Mutations in a nanobody designed against phosphopantothenoylcysteine decarboxylase

Target, a metazoan phosphopantothenoylcysteine decarboxylase: MVNVLIGCTGSVATIKLPNLINMLKESHKDLKSNIEVRIVVTEAAKHFISKNELPSNIIVYEDADEWSAWSKRGDPVLHIELGKWAHIFLIAPLDANTLAKISNGYCDNLLTCVARAWERRKPLIFCPAMNSRMYEHPLTSKQICQLKTWGYYLVPVVEKTLMCGDTGTGAMAEINTIVSTVQTFFT

Starting nanobody: QVQLQESGGGLVQAGGSLRLSCAASGTTSGINYMGWYRQAPGKERELVAGIFRSGSTEYADSVKGRFTISRDNAKNTVYLQMNSLKPEDTAVYYCAVMRIEFTRSGDDYDYWGQGTQVTVSS

Predicted starting complex, target first:
């Protein structure tokens, strides 16, 4: 059993989440391991996807779930429980805002709290997605480099023209490339 | 192989209203983004409004508060309600659809309508 936590952030690439889930779950046919998937979304990701677009058996966590779980003990536990459950943390898409938060240690939402407490011996795979102007900013390469220094695995952006976005380098990697990268960590 | 059928364009007086429709047919599974672009003579094509399968919308600043986009997912149809029309809104309006194919590559495909003329007289 391989437990994959998928984090989605505020990029139009989030609309591909149903396809990503389907291809990840199908990929275990050639492996001896079953795959369980859970989702964590930022508030910005909800612009692009809603729960009713996903299989009903897929658990989707949002910031409100952390707040309601925390209310009586004073300690957040959901982001710790998710980190313990997950064998692999896949952040796809990783927008510029969340890249900045993770690289600088900010953890003001559920997704970034999971990342902040992530056990580095387990794979964290990140798939940046942003418009080309943001991608070409010097901070982007610096922040990507910081995550790589921590031992996190980059799936590089591609050049793509998006109907609902800018043309240029900064689009999320193809789903097949992401799935192939995740599969390298199945044991 | 998405076919787009636009309707609702025409001539209208300034301050008037029009409602554009675009129905998608053919291979409609995986349609997510639907929207409207416009192109005036001598200008670049620009986004007017778009709507995701989630129901979330986006608008050009020039049309906010005057135009409303909506969709009927069961009919694969997108609508643009255009109120308080101005001569500056005169353009060819194009329906635009993005379809995501559920395959290993996750390819996305853009489809464009033939365009419908909207003319706003002063």
């Amino acid at each position: 059993m391989v437990n994959v936590l998928i984090g989605c952030t505020g990029s139009v690439a989030t609309i591909k989440l149903p396809n990503l889930i389907n291809m990840l779950k199908e990929s275990h046919k050639d492996l001896k391991s079953n795959i369980e998937v859970r989702i964590v979304v930022t508030e910005a990701a909800k612009h692009f996807i809603s729960k009713n677009e996903l299989p009903s058996n897929i658990i989707v966590y949002e910031d409100a779930d952390e707040w309601s779980a925390w209310s009586k003990r004073g300690d957040p536990v959901l982001h710790i429980e998710l980190g313990k459950w997950a064998h692999i943390f896949l952040i796809a898409p990783l927008d510029a805002n969340t890249l900045a938060k993770i690289s600088n240690g900010y953890c003001d939402n559920l997704l970034t709290c999971v990342a902040r407490a992530w056990e580095r011996r387990k794979p964290l795979i990140f798939c940046p997605a942003m418009n080309s102007r943001m991608y070409e900013h010097p901070l982007t390469s610096k922040q990507i480099c910081q995550l790589k220094t921590w031992g996190y695995y980059l799936v590089p952006v591609v050049e793509k023209t998006l109907m609902c976005g800018d043309t240029g380098t900064g689009a999320m990697a193809e789903i097949n490339t992401i799935v192939s990268t995740v599969q390298t960590f199945f044991t | 192989q998405v076919q787009l059928q636009e309707s609702g364009g025409g001539l209208v007086q300034a301050g008037g209203s029009l409602r554009l429709s675009c129905a998608a047919s053919g291979t409609t599974s995986g349609i997510n983004y639907m929207g409207w672009y416009r192109q005036a003579p001598g200008k670049e094509r620009e986004l007017v409004a778009g709507i995701f399968r989630s129901g979330s919308t986006e608008y050009a600043d020039s049309v906010k508060g005057r135009f409303t986009i909506s969709r009927d997912n069961a009919k694969n149809t997108v609508y643009l309600q255009m109120n308080s029309l101005k001569p500056e809104d005169t353009a060819v309006y194009y329906c635009a659809v993005m379809r995501i194919e559920f395959t290993r590559s996750g390819d996305d495909y853009d489809y464009w309508g033939q365009g419908t003329q909207v003319t706003v007289s002063s």

Residues are numbered sequentially along each chain, without an antibody numbering scheme. All structures and effects on binding described here are computed, and none has been tested by experiment.

The site on the target combines a nonpolar patch (V12, I15, F48) with polar and charged neighbors such as K16, N19, H47 and K160, and a loop carrying M163. In the starting design, the binder's CDR2 lies against the patch and the target's H47. CDR3 runs past the target's K16, N19 and M23, while residues from CDR1, CDR3 and the framework gather around the target's M163. Each mutant is made from the running best and compared with it.

(1) The first mutant combines T to K at position 57, in CDR2, with M to L at position 98, in CDR3. The binder's T57 only grazes the target's H47, while M98 rests against the target's I15 and M163. The mutant ranks higher and becomes the running best, carrying both mutations forward. K57 remains marginal to H47, and L98 makes light contact with the target's I15, L162, M163 and C164. Leucine keeps this position nonpolar with a less flexible side chain, but neither mutation is tested alone, so the gain cannot be assigned to either.

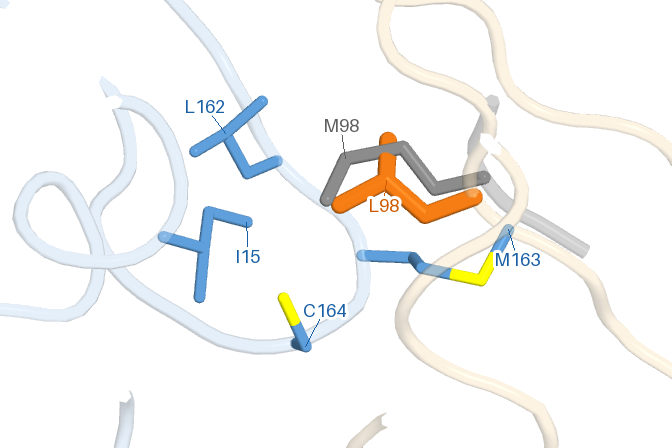
M to L at binder position 98 beside the target's I15, L162, M163 and C164, with the old side chain gray, the new one orange and target residues blue. Here and below, any dashes link polar atoms that lie close in one sampled model; some don't hold up in repeat predictions, and the text doesn't count them.

(2) A to P at position 96 alters the base of CDR3, where the alanine sits against the target's M163. Predicted binding is weaker, and A96 stays. The binder adopts a different pose, in which P96 has no consistent contact with the target. Proline restricts the backbone and lacks an amide hydrogen, so it may disturb the strand leading into CDR3.

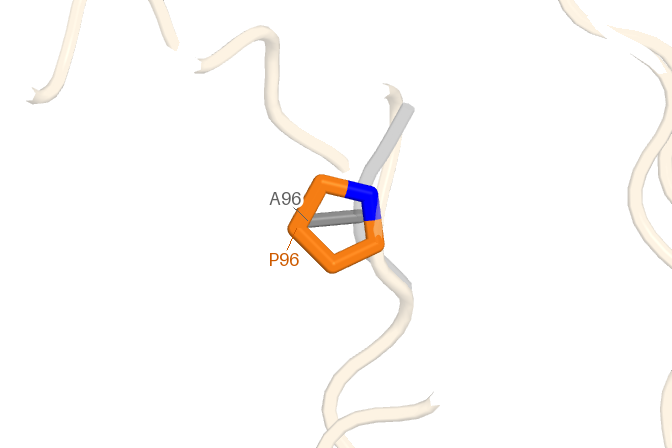
A to P at position 96, with the old binder superimposed on the new pose and no target residue near enough to draw.

(3) F to Q at position 52 replaces a CDR2 ring that lies against the target's V12, I15, H47, F48 and C164. This mutant ranks far lower and is dropped. It yields no reliable binding arrangement, so its contacts cannot be read. A flexible, polar amide is probably a poor substitute for an aromatic ring on this largely nonpolar surface.

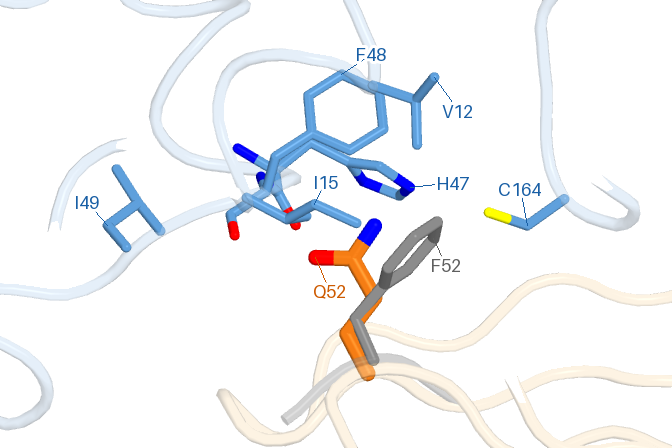
F to Q at position 52, with the mutant placed on the earlier pose beside the target's V12, I15, H47, F48, I49 and C164.

(4) S to A at position 105 removes a hydroxyl from CDR3, at a residue that only brushes the target's E174, I175 and N176. The mutant is predicted to bind much worse, and serine is retained. The complex can no longer be modeled with confidence. Such faint contacts do not explain so large a loss, although the hydroxyl might help to shape the loop.

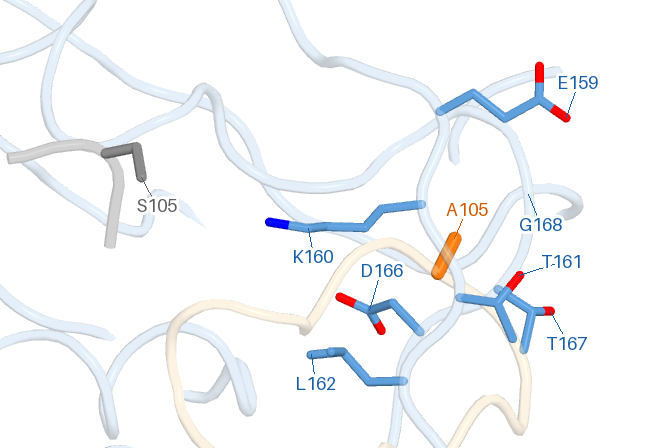
S to A at position 105, with the mutant placed on the earlier pose near the target's E159 to L162 and D166 to G168.

(5) The next mutation is S to Y at position 54, in CDR2. The serine hydrogen-bonds to the backbone of the target's H47 and rests against its I49. The mutant ranks lower and is set aside. The binder moves to another pose, where Y54 lies against the target's Y153 and F185 and hydrogen-bonds to its T184. The ring is probably too large for the space that serine occupies, and the new contacts do not appear to make up for the original fit.

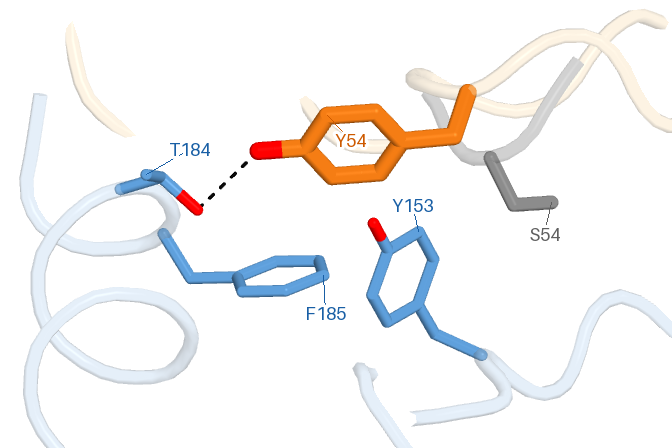
S to Y at position 54, with the old binder superimposed on the new pose beside the target's Y153, T184 and F185.

(6) S to T at position 56 adds a methyl group to a CDR2 residue that touches the target's H47 and hydrogen-bonds to its backbone. Predicted binding is much weaker, leaving the running best unchanged. No dependable pose emerges. Threonine keeps the hydroxyl, so the likelier problem is its branched shape, which may crowd H47 or strain the CDR2 turn.

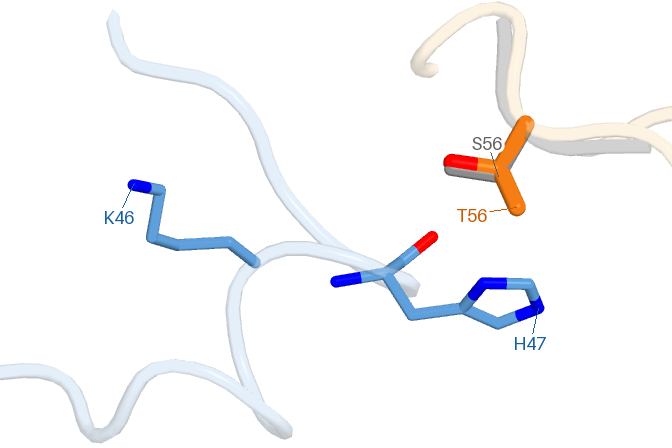
S to T at position 56, with the mutant placed on the earlier pose beside the target's K46 and H47.

(7) S to G at position 56 removes the side chain from the same serine, with its packing and hydrogen bond at the target's H47. This mutant ranks higher and becomes the running best. G56 hardly reaches H47, but the binder's S54 now meets the target's F48, and its F102 meets the target's P18. Together with the threonine result, this suggests that room or backbone freedom in the turn is worth more than the hydrogen bond.

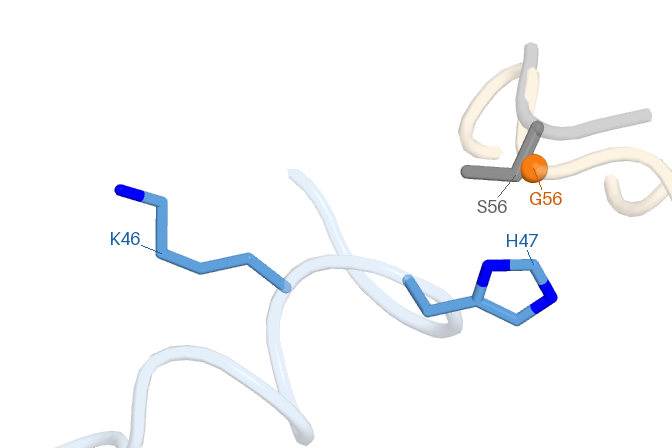
S to G at position 56, beside the target's K46 and H47.

(8) R to N at position 104 shortens a CDR3 side chain and removes its charge. The arginine lies against the target's M23, and its backbone hydrogen-bonds to the backbone of the target's N176. The mutant ranks far lower, so R104 remains. The pose changes, leaving N104 with only a glancing contact to the target's M1. Asparagine probably lacks the reach to cover M23, and the lost charge may also matter.

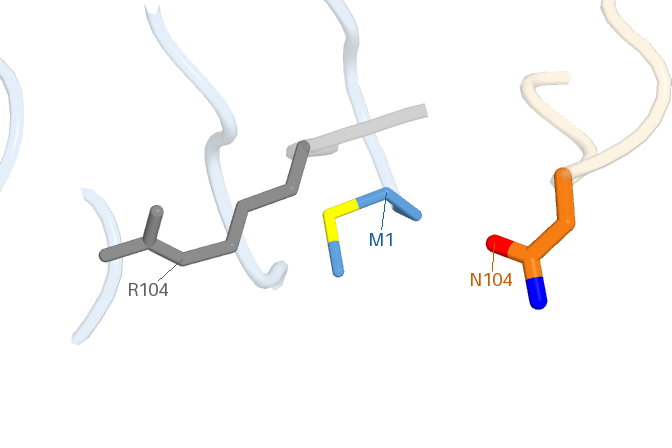
R to N at position 104, with the old binder superimposed on the new pose near the target's M1.

(9) S to N at position 54 changes the serine that hydrogen-bonds to the target's H47 backbone and now rests against its F48 and I49. The mutant is predicted to bind far worse and is discarded. Its placement on the target is too uncertain to interpret. Asparagine and tyrosine can both form hydrogen bonds, yet both rank below serine, which suggests that this position needs a small side chain with its hydroxyl close to the backbone.

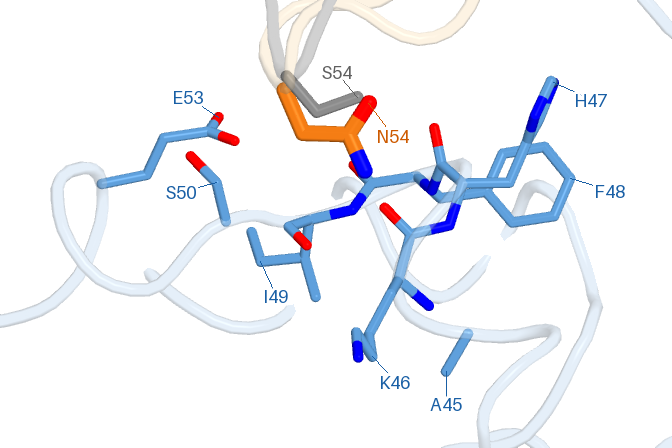
S to N at position 54, with the mutant placed on the earlier pose beside the target's A45 to S50 and E53.

(10) R to K at position 104 keeps the positive charge on the residue that lies against the target's M23 and pairs with its N176 backbone. Predicted binding is much weaker, and arginine is again retained. No credible pose is obtained. Charge alone is evidently insufficient. The lysine and asparagine results together point to arginine's reach and flat guanidinium group as the likely requirements.

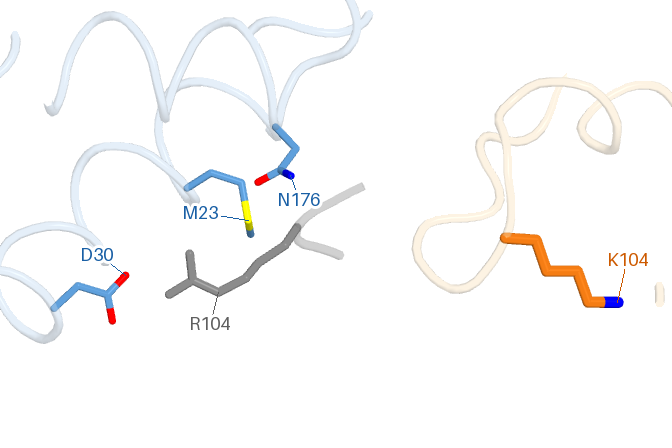
R to K at position 104, with the mutant placed on the earlier pose near the target's M23, D30 and N176.

(11) F to Y at position 52 adds a hydroxyl to the ring that covers the target's V12, I15, H47 and F48. The mutant ranks higher and takes over as the running best. Y52 lies against the same residues, with no new hydrogen bond to the target, so the contacts do not explain the gain. Comparison with glutamine does suggest that a polar group is acceptable here when the aromatic ring is preserved.

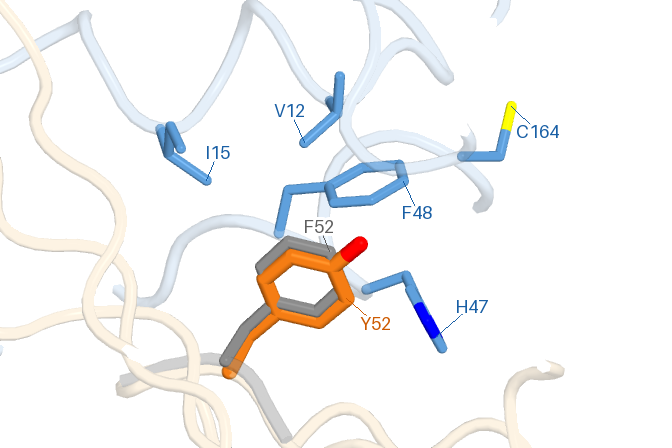
F to Y at position 52, among the target's V12, I15, H47, F48 and C164.

(12) D to E at position 108 lengthens an acidic CDR3 residue that forms salt bridges with the target's K16 and K160. This mutant ranks far lower and is not kept. E108 preserves those salt bridges and also packs against K16, while the binder's F102 loses contact with the target's P18. The extra methylene may force CDR3 to shift to keep the charges paired, although these modest contact changes hardly account for the size of the loss.

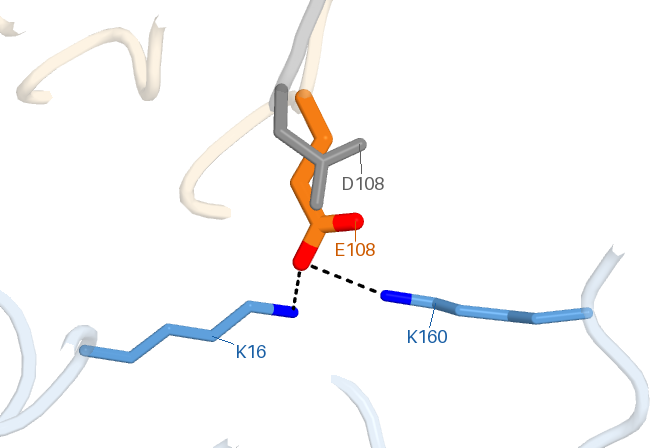
D to E at position 108, beside the target's K16 and K160.

(13) F to P at position 102 replaces a CDR3 ring that rests on the target's P18, N19 and N22. Predicted binding is stronger, and the mutant becomes the running best. P102 only skims N19, and the binder's D107 moves near the target's like-charged E174. Neither change explains an improvement. Proline may instead hold the loop in a suitable shape, at a partly polar surface where a large nonpolar ring offers little.

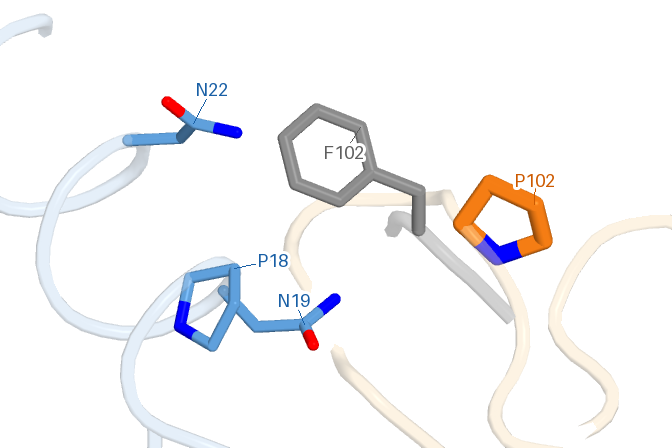
F to P at position 102, beside the target's P18, N19 and N22.

(14) D to A at position 110 removes a charge from a CDR3 residue that sits against the target's M163. The mutant ranks about level with the running best, which is kept. A110 still touches M163, and the binder's L98 gains packing against that methionine as A96 loses it. The carboxylate therefore seems dispensable, as might be expected beside a nonpolar side chain.

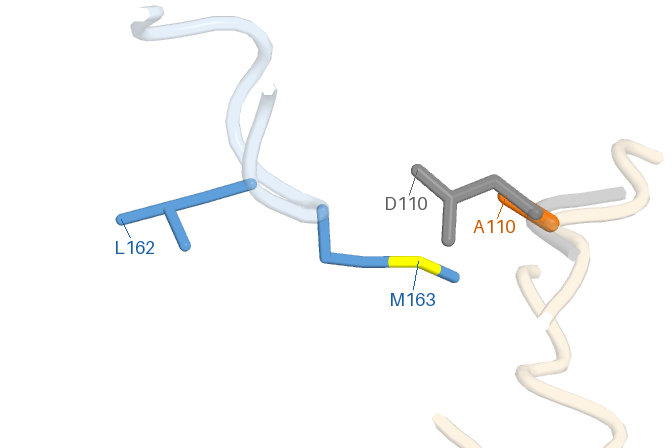
D to A at position 110, beside the target's L162 and M163.

(15) G to S at position 56 restores the original residue where glycine makes only slight contact with the target's H47. The mutant is predicted to bind worse, and G56 stays. S56 regains its packing and hydrogen bond at H47. The binder's E58 also hydrogen-bonds to H47, and its Y37 and I100 meet the target's M163 and K16, respectively, but its S54 loses the target's F48. That contact appeared when glycine was introduced, suggesting that a close fit of the turn counts for more than the added contacts.

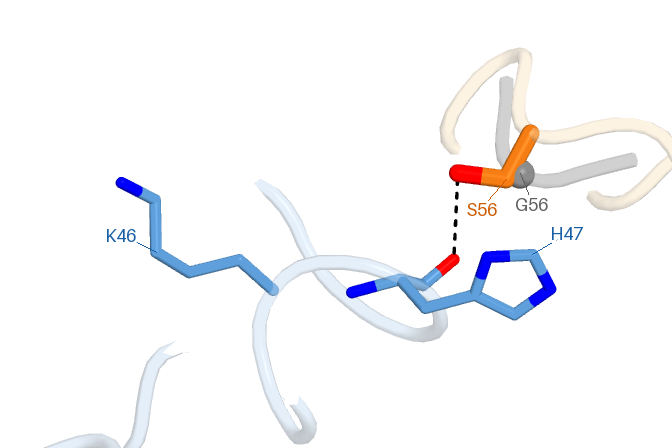
G to S at position 56, beside the target's K46 and H47.

The best design overall is mutant 13, which carries Y52, G56, K57, L98 and P102. It ranks far higher than the starting nanobody, and its interface is modeled with confidence.

Final nanobody: QVQLQESGGGLVQAGGSLRLSCAASGTTSGINYMGWYRQAPGKERELVAGIYRSGGKEYADSVKGRFTISRDNAKNTVYLQMNSLKPEDTAVYYCAVLRIEPTRSGDDYDYWGQGTQVTVSS

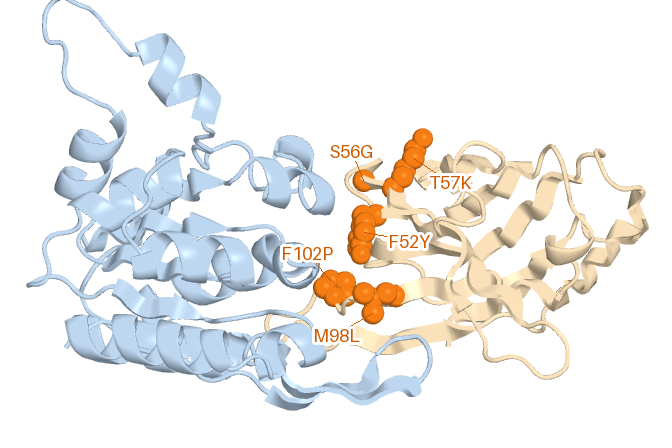
The final complex, with the target pale blue, the binder pale orange and side chains that differ from the start shown as orange spheres.

For this target, the predictions favor an aromatic residue at binder position 52, preferably tyrosine, over the target's V12, I15, H47 and F48. The adjoining turn does best with small residues: serine at 54 to hydrogen-bond to the target's H47 backbone, and glycine at 56. In CDR3, the preferred residues are proline at 102, arginine at 104, serine at 105 and aspartate at 108. In the final model, the binder's R104 lies against the target's M23 and forms a salt bridge with its E26, while D108 pairs with the target's K16 and K160.

The target's M163 is enclosed by the binder's Y33, A96, D110 and W112, with alanine serving about equally well at 110. Further modeled support comes from the binder's N32 and I100 on the target's I15, a salt bridge from its R53 to the target's E53, and CDR3 backbone hydrogen bonds to the target's K16 and N19, though none of these is tested directly. The predictions disfavor added bulk at binder positions 54 and 56, loss of the ring at 52, and proline at 96. They also argue against seemingly conservative swaps at 104, 105 and 108, where exact side-chain shape appears to matter.